# An antibody Fv against acetoin:2,6-dichlorophenolindophenol oxidoreductase subunit alpha

The binder covers a helix and the neighboring strands of a Mirini protein, acetoin:2,6-dichlorophenolindophenol oxidoreductase subunit alpha, possibly represented here by a single domain. All structures and effects on binding are computed estimates, untested by experiment.

Target: MAEKAAMRDIELTYELANPKGVDRVDRVLNTYKRKGSIENFSINEDEHKIFMRTSLAEPDVCKILKTCTKKVDVVHREETATQEAAPPAAPAGPAPPPAT

Starting Fv: VH: EVQLQQSGPELVKPGASVKISCKASGYTFTDYVMNWVKQSHGKSLEWIGNIVIVFNNASYNQKFKGKATLTVDKSSTTAYMELRSLTSEDSAVYYCTRGSQFDNSMDYWGQGTTLTVSS VL: DIVMTQSHKFMSTSVGDRVSITCKASQDVGDFLAWYQQKPGQSPKLLIYSASNRFTGVPDRFTGSGSGTDFTFTISSVQAEDLAVYYCQQGFSRRWTFGGGTKLEIK

In silico complex, binder last:
């Protein structure tokens, strides 16, 4: 039975060298979402902000984003305990529907 | 079981606005992304946008910015899409659909809401 | 935008036949590729995710293959209830995009 790692909500601002670079940011973050280390993320293009819920440490998040942005700054973080009595889960791609 | 129940068909005049609801049940609403998809008669599917519910943050296909507004009510586990300044080109079936957690596929779909815009 | 092309709008087949539907992406999408079935008068249903994985409850006759830009969806032995339009969809780059659909007709 695997326990979920502690999750945190992180809000970052970003700058792109090229305005089209938001597509690359999205693709990079989806790779980590697929692995399960980013549970959810959202990119607000108007405010140049990224919201994410992740088990990654903040330095690791920043390191990842620097591969696809010119600049990133954390502007807010909030510990979000994912310490509910979570059902056991094994990642295997998209979550299947509940049985029957 | 996962269910997405959409509001019923709408017949409206050009220039009006409409708000389509999507009631979710059978899963933890805030754990998933809700997408909205347009299907014009006899045509393919177009992604309108989505809302990441835990952050209450919507993202839009640029084609639909200014046309669509996505919101949620977490307490009623209901997602909404408002379409404004309707024209006949907005006549379509609209779906809410739940985003999968890992690959942006869409695993459960509402029954669809038919919107007819006619003068 | 990544354009998803299904080269055949219509395909005609018979019960028991093997049929393959193709989908080509204008850019490399890795394995972020899904297949949907839409039966007449119904909502789309997810069949295949991540290019090759069957969604829960999907019969074994439905398979997907490919990666990068070229993808194939196969029904190994078509049944009468497989009359539908089949769509591919990429989830790799924002503005998730769908193919134009392939309508499978049963003779």
């Amino acid at each position: 039975m695997a326990e979920k790692a502690a999750m945190r909500d992180i809000e970052l601002t970003y700058e792109l060298a090229n305005p089209k670079g938001v597509d690359r940011v999205d693709r990079v973050l989806n790779t980590y979402k697929r692995k399960g280390s980013i549970e959810n993320f959202s990119i607000n293009e108007d405010e140049h902000k990224i919201f994410m819920r992740t088990s990654l440490a903040e330095p690791d998040v920043c390191k990842i984003l620097k591969t696809c942005t010119k600049k990133v700054d954390v502007v807010h973080r909030e510990e979000t305990a994912t310490q509910e009595a979570a059902p056991p889960a094994a990642p295997a791609g998209p979550a299947p529907p509940p049985a029957t | 079981e996962v269910q997405l129940q959409q509001s019923g068909p709408e017949l409206v005049k050009p220039g009006a606005s409409v708000k389509i609801s999507c009631k979710a049940s059978g899963y933890t609403f805030t754990d998933y992304v809700m997408n909205w998809v347009k299907q014009s008669h006899g045509k393919s599917l177009e992604w309108i946008g989505n809302i990441v519910i835990v952050f209450n943050n919507a993202s839009y296909n640029q084609k639909f910015k200014g046309k669509a507004t996505l919101t949620v009510d977490k307490s009623s586990t209901t997602a909404y899409m408002e379409l404004r300044s309707l024209t006949s080109e907005d006549s379509a079936v609209y779906y809410c659909t739940r985003g999968s957690q890992f690959d942006n596929s869409m695993d459960y779909w509402g029954q669809g809401t038919t919107l007819t815009v006619s003068s | 935008d990544i354009v998803m092309t299904q080269s055949h709008k219509f395909m005609s087949t018979s019960v028991g036949d093997r049929v393959s539907i193709t989908c080509k992406a204008s850019q490399d999408v890795g394995d972020f590729l899904a297949w949907y079935q839409q039966k007449p008068g119904q909502s789309p249903k997810l069949l295949i995710y991540s290019a090759s994985n069957r969604f829960t409850g999907v019969p074994d006759r439905f398979t997907g293959s490919g990666s990068g830009t070229d993808f194939t969806f196969t029904i190994s032995s078509v049944q009468a209830e497989d009359l539908a339009v089949y769509y591919c969809q990429q989830g790799f780059s924002r503005r998730w995009t769908f193919g134009g659909g392939t309508k499978l007709e049963i003779k």

Numbering runs sequentially along each chain, and binder residues are labeled heavy or light. Initially, heavy CDR-H2 lies across the target strands around N40, S42 and F51, while CDR-H3 and the light chain meet the helix from D26 to R34. Each step modifies the incumbent, the best design so far, and is compared with it.

Step 1. Heavy Q101N, in CDR-H3, improves predicted binding. The glutamine only grazes target K33, whereas the asparagine rests against it and hydrogen bonds to both K33 and N40. The shorter side chain seems to place its amide better between helix and strand. The binder repositions, and light R94 loses its salt bridge to target D26. This design becomes the incumbent.

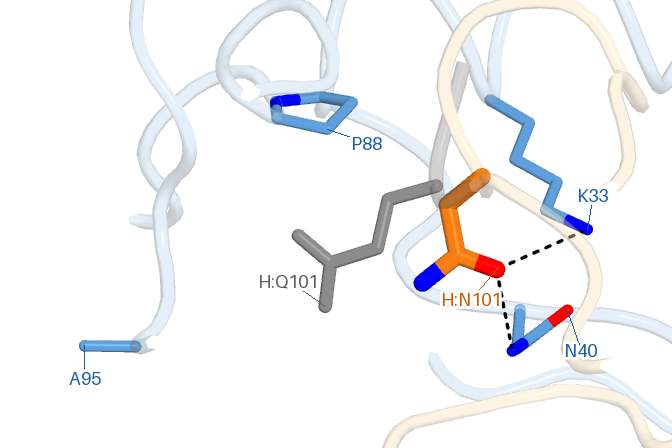
Heavy Q101N near target K33 and N40, with the old side chain gray, the new one orange and target residues blue. Each close-up shows one of several predicted models, with close polar atoms joined by dashes; a bond that most other predictions lack is treated as absent in the text.

Step 2. Heavy V33F/N57T ranks far lower. In CDR-H1, the phenylalanine makes only the valine's marginal contact with target K33 and N40. In CDR-H2, the threonine keeps contact with target F51 but gives up the asparagine's hydrogen bonds to S42 and N44. Losing that hold on the strand is a plausible cause, though the replacements are not tested separately.

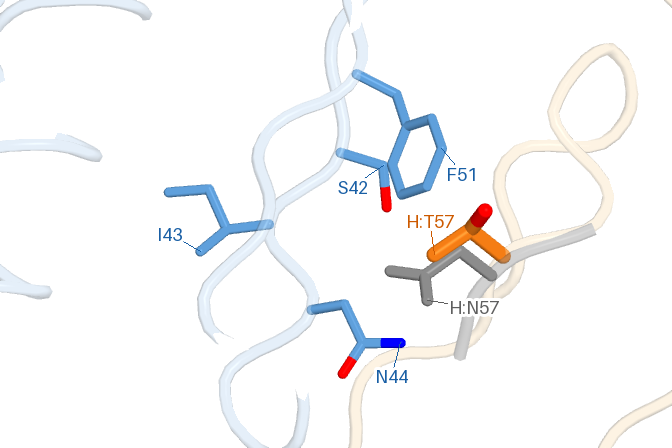
Heavy N57T with target S42, I43, N44 and F51.

Step 3. Heavy F102K with light R95Y gives a predicted gain. Heavy F102 lies against target R34, A90 and P91, while the lysine merely brings its positive charge near R34. Light Y95, in CDR-L3, brushes target E45, where the arginine had no lasting contact. Neither change obviously explains the result. In the adjusted pose, heavy N104 takes over from heavy N101 in hydrogen bonding to target K33, and heavy F55 reaches target D9. Both replacements carry forward.

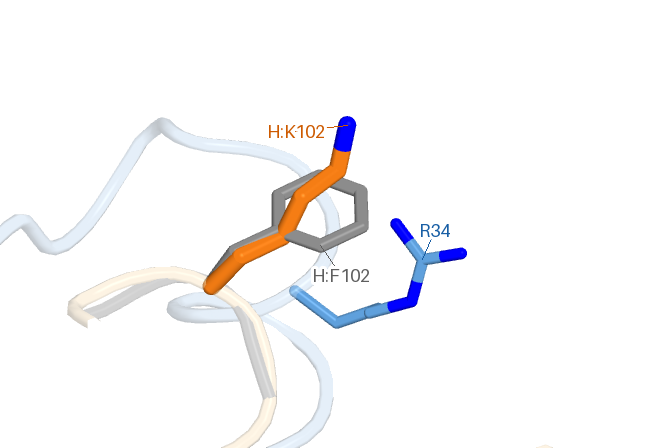
Heavy F102K beside target R34, with the old binder superimposed on the new pose.

Step 4. With heavy A58K, in CDR-H2, predicted binding is reduced. Neither alanine nor lysine engages the target consistently. The binder sits differently, but the contacts offer no explanation for the loss.

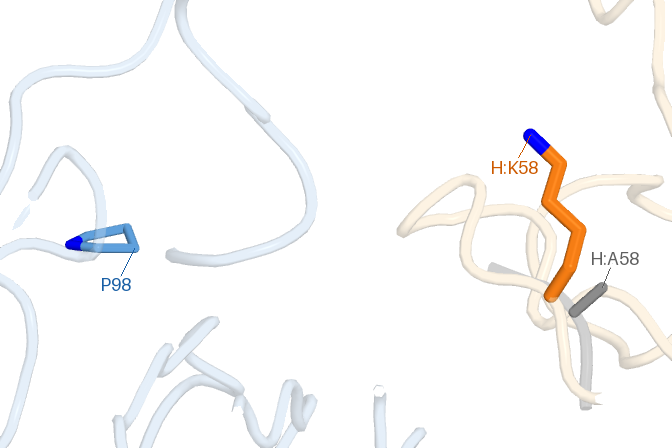
Heavy A58K with target P98.

Step 5. Heavy I53V leaves predicted binding essentially unchanged. This CDR-H2 position has no persistent target contact in either form, so trimming a methyl group apparently costs little. The incumbent keeps its isoleucine.

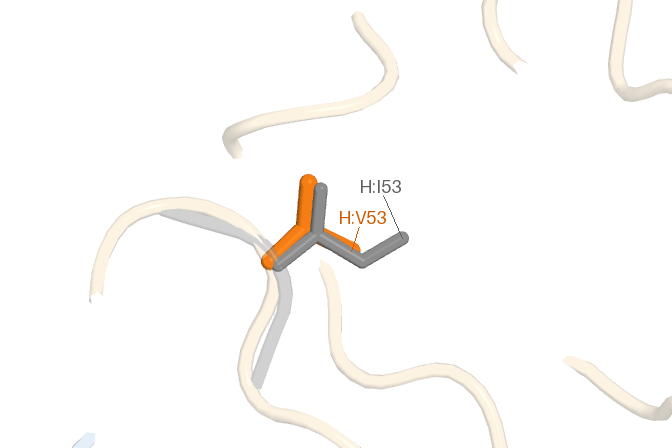
Heavy I53V, with no target residue near enough to be drawn.

Step 6. Light S50R, in CDR-L2, is expected to make a weaker binder. The serine scarcely reaches target R34, while the arginine presses against it and probably meets electrostatic repulsion. Light F32 and F92 also lose contacts with target N30.

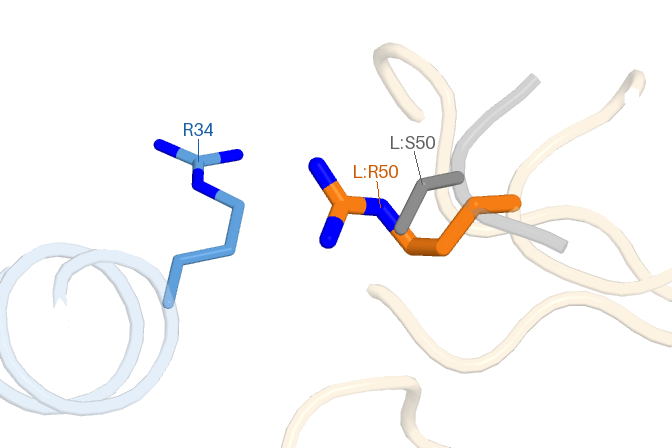
Light S50R beside target R34.

Step 7. Heavy N57Y ranks about level with the incumbent. The asparagine's hydrogen bonds to target S42 and N44 give way to a ring that lies along S42, I43 and N44 and hydrogen bonds to the I43 backbone. The pose adjusts, and the exchange looks even, suggesting more than one way to hold this strand. The asparagine stays.

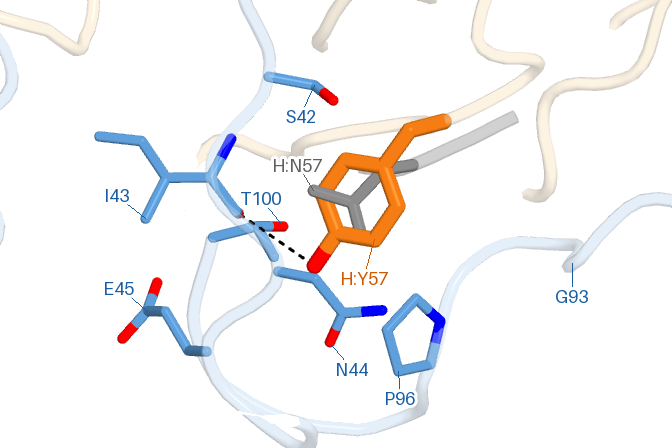
Heavy N57Y with target S42, I43, N44 and E45.

Step 8. Heavy N101K brings a predicted loss. The hydrogen bond to target N40 disappears, and the lysine only skims K33 and E39, forming no salt bridge with the glutamate. A long, positively charged side chain seems a poor substitute for the compact amide.

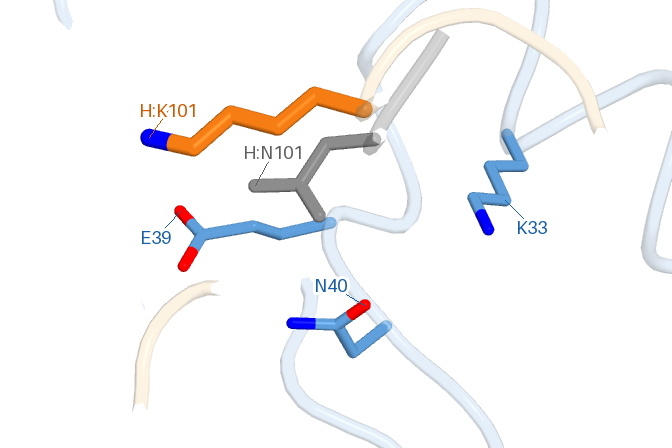
Heavy N101K with target K33, E39 and N40.

Step 9. For heavy N101D/K102G, predicted binding is sharply reduced. The aspartate loses the bond to target N40 and finds no other partner, while the glycine hydrogen bonds through its backbone to R34. The binder moves, and heavy N104 lets go of target N30 and K33. Removing the charge beside R34 evidently does not make up for these losses. Either replacement could be responsible, since aspartate lacks the amide's hydrogen bond donor and glycine can loosen a loop.

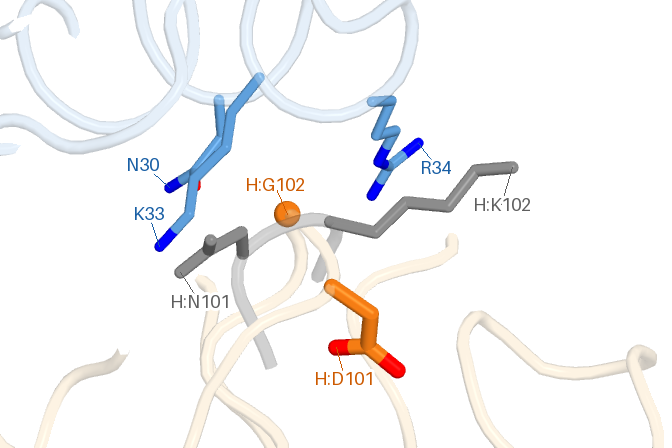
Heavy N101D/K102G with target N30, K33 and R34, the old binder superimposed on the new pose.

Step 10. Light F92D, in CDR-L3, ranks worse. The aspartate forms a salt bridge with target R27 and retains the backbone hydrogen bond to N30, but the ring's packing against R27 and T31 is gone. Nonpolar contact appears to be worth more here than a charge pair, perhaps because charged groups must shed water to meet.

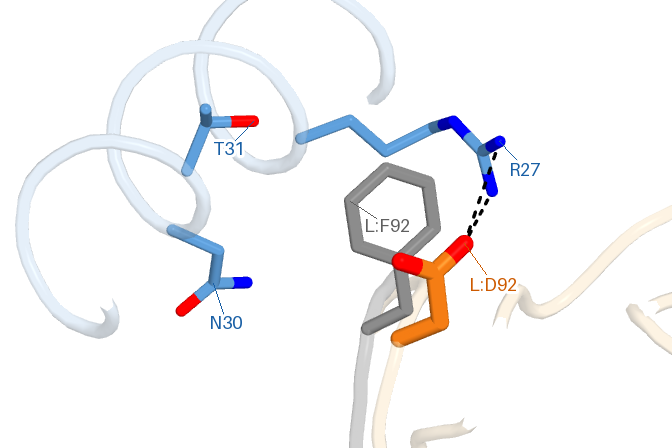
Light F92D with target R27, N30 and T31.

Step 11. The design with heavy N101Y is expected to bind more weakly. The tyrosine leans on target E39 and N40 and makes a backbone hydrogen bond to K33, in a displaced pose. Like lysine and aspartate, it lacks the asparagine's hydrogen bond to N40, which supports the idea that this bond matters more than added bulk.

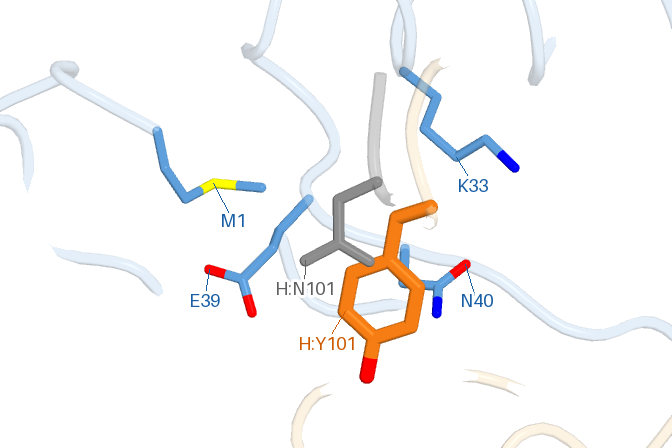
Heavy N101Y with target K33, E39 and N40.

Step 12. Light F92M makes little difference to predicted binding. The methionine gives up target T31 but still rests against R27 and keeps the backbone bond to N30, while light Q27 and D28 pick up hydrogen bonds to target R27. Together with step 10, this suggests a need for a sizable nonpolar side chain, aromatic or otherwise. The phenylalanine is retained.

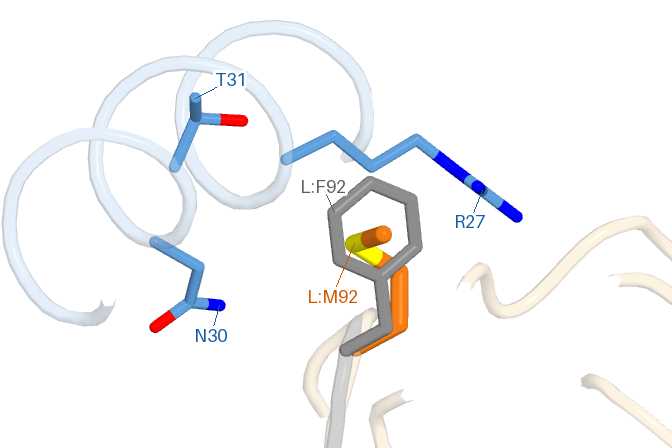
Light F92M with target R27, N30 and T31.

Step 13. Heavy F55N, in CDR-H2, produces a large predicted loss. The phenylalanine spans target D9, F51, M52 and R53, whereas the asparagine reaches only F51. The binder resettles, and heavy N57 loses its hydrogen bond to target N44. The ring likely anchors the loop by covering a broad patch of the strands that a small polar group cannot.

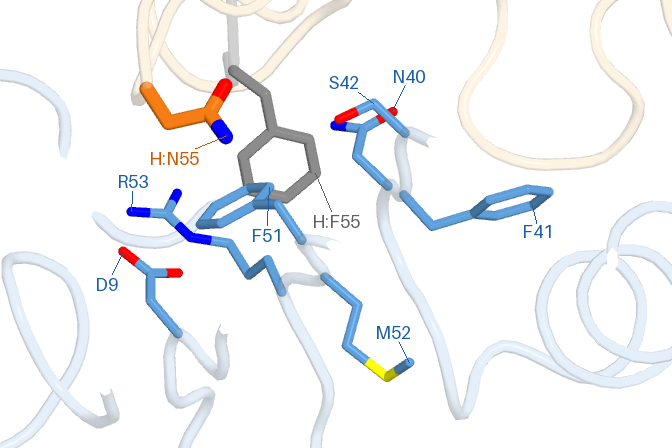
Heavy F55N with target D9, F51, M52 and R53.

Step 14. Light W96K, in CDR-L3, ranks higher. The tryptophan makes no sustained target contact and the lysine only just reaches N30, so the benefit is probably indirect. Light R94 regains its salt bridge to target D26, heavy V52 returns to target N40, and heavy N57 adds a backbone hydrogen bond to target S42. This is the new incumbent.

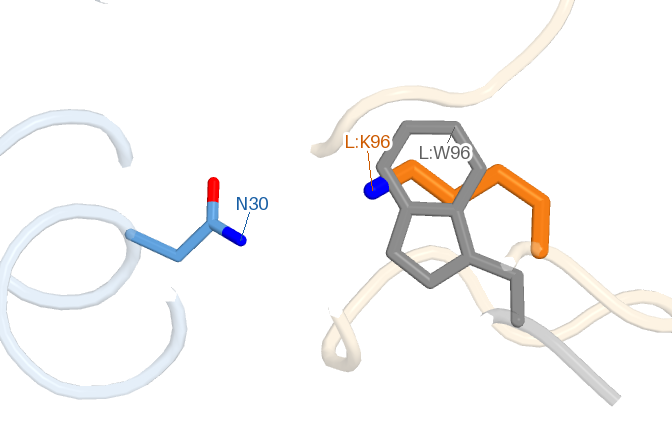
Light W96K near target N30.

Step 15. Predicted binding holds roughly steady with light S50T. The threonine fits against target R34 more closely than the serine, without the positive charge introduced in step 6. A small neutral residue seems acceptable, but the extra contact brings no clear benefit and the serine remains.

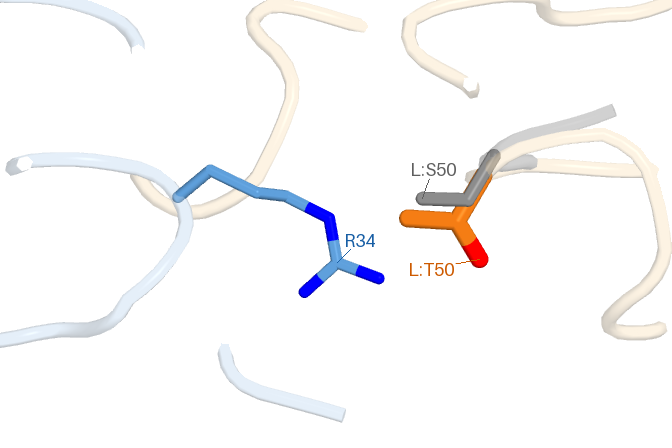
Light S50T beside target R34.

Step 16. Heavy V33N with light K96Q ranks lower. The asparagine grazes target N40 but no longer K33, and the glutamine drops the lysine's faint contact with N30. As the binder reorients, heavy D31 and V52 lose contacts with target N40. The loss cannot be assigned to either replacement alone.

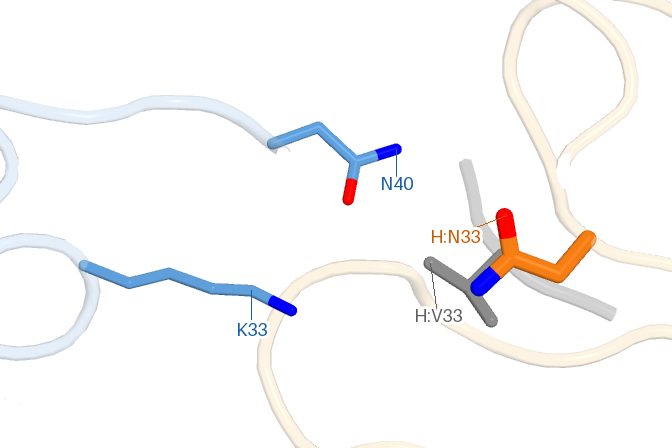
Heavy V33N with target K33 and N40.

The best design is the one from step 14, combining heavy Q101N/F102K and light R95Y/W96K. It ranks far higher than the starting Fv, and its interface is modeled with confidence.

Final Fv: VH: EVQLQQSGPELVKPGASVKISCKASGYTFTDYVMNWVKQSHGKSLEWIGNIVIVFNNASYNQKFKGKATLTVDKSSTTAYMELRSLTSEDSAVYYCTRGSNKDNSMDYWGQGTTLTVSS VL: DIVMTQSHKFMSTSVGDRVSITCKASQDVGDFLAWYQQKPGQSPKLLIYSASNRFTGVPDRFTGSGSGTDFTFTISSVQAEDLAVYYCQQGFSRYKTFGGGTKLEIK

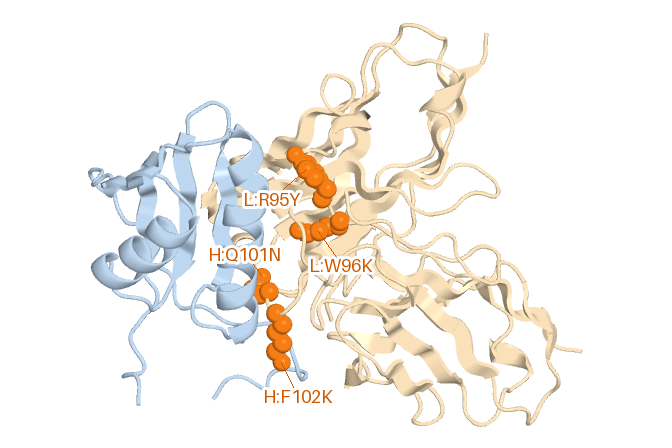
The final complex, with the target pale blue, the binder pale orange and side chains that differ from the start as orange spheres.

On the target strands, the predictions favor a large hydrophobic side chain such as phenylalanine at heavy 55, covering D9, F51, M52 and R53. Heavy 57 should engage the stretch from S42 to N44, which asparagine and tyrosine do about equally well. At heavy 101, asparagine, hydrogen bonded to target N40, is preferred over glutamine, lysine and tyrosine.

On the helix, they favor phenylalanine or methionine at light 92 against target R27, and a small neutral residue at light 50 beside R34. Lysine is preferred to tryptophan at light 96, while heavy K102 and light Y95 are supported only as a pair. The final model also uses heavy N104 to bond with target N30 and K33, light D31 and F32 to hold R34, and light R94 to pair with D26 and E45, although none of these positions is varied.

The predictions argue against a small polar residue at heavy 55, trading nonpolar packing for a salt bridge at light 92, arginine at light 50, lysine at heavy 58, and replacements at heavy 101 that give up the hydrogen bond to target N40.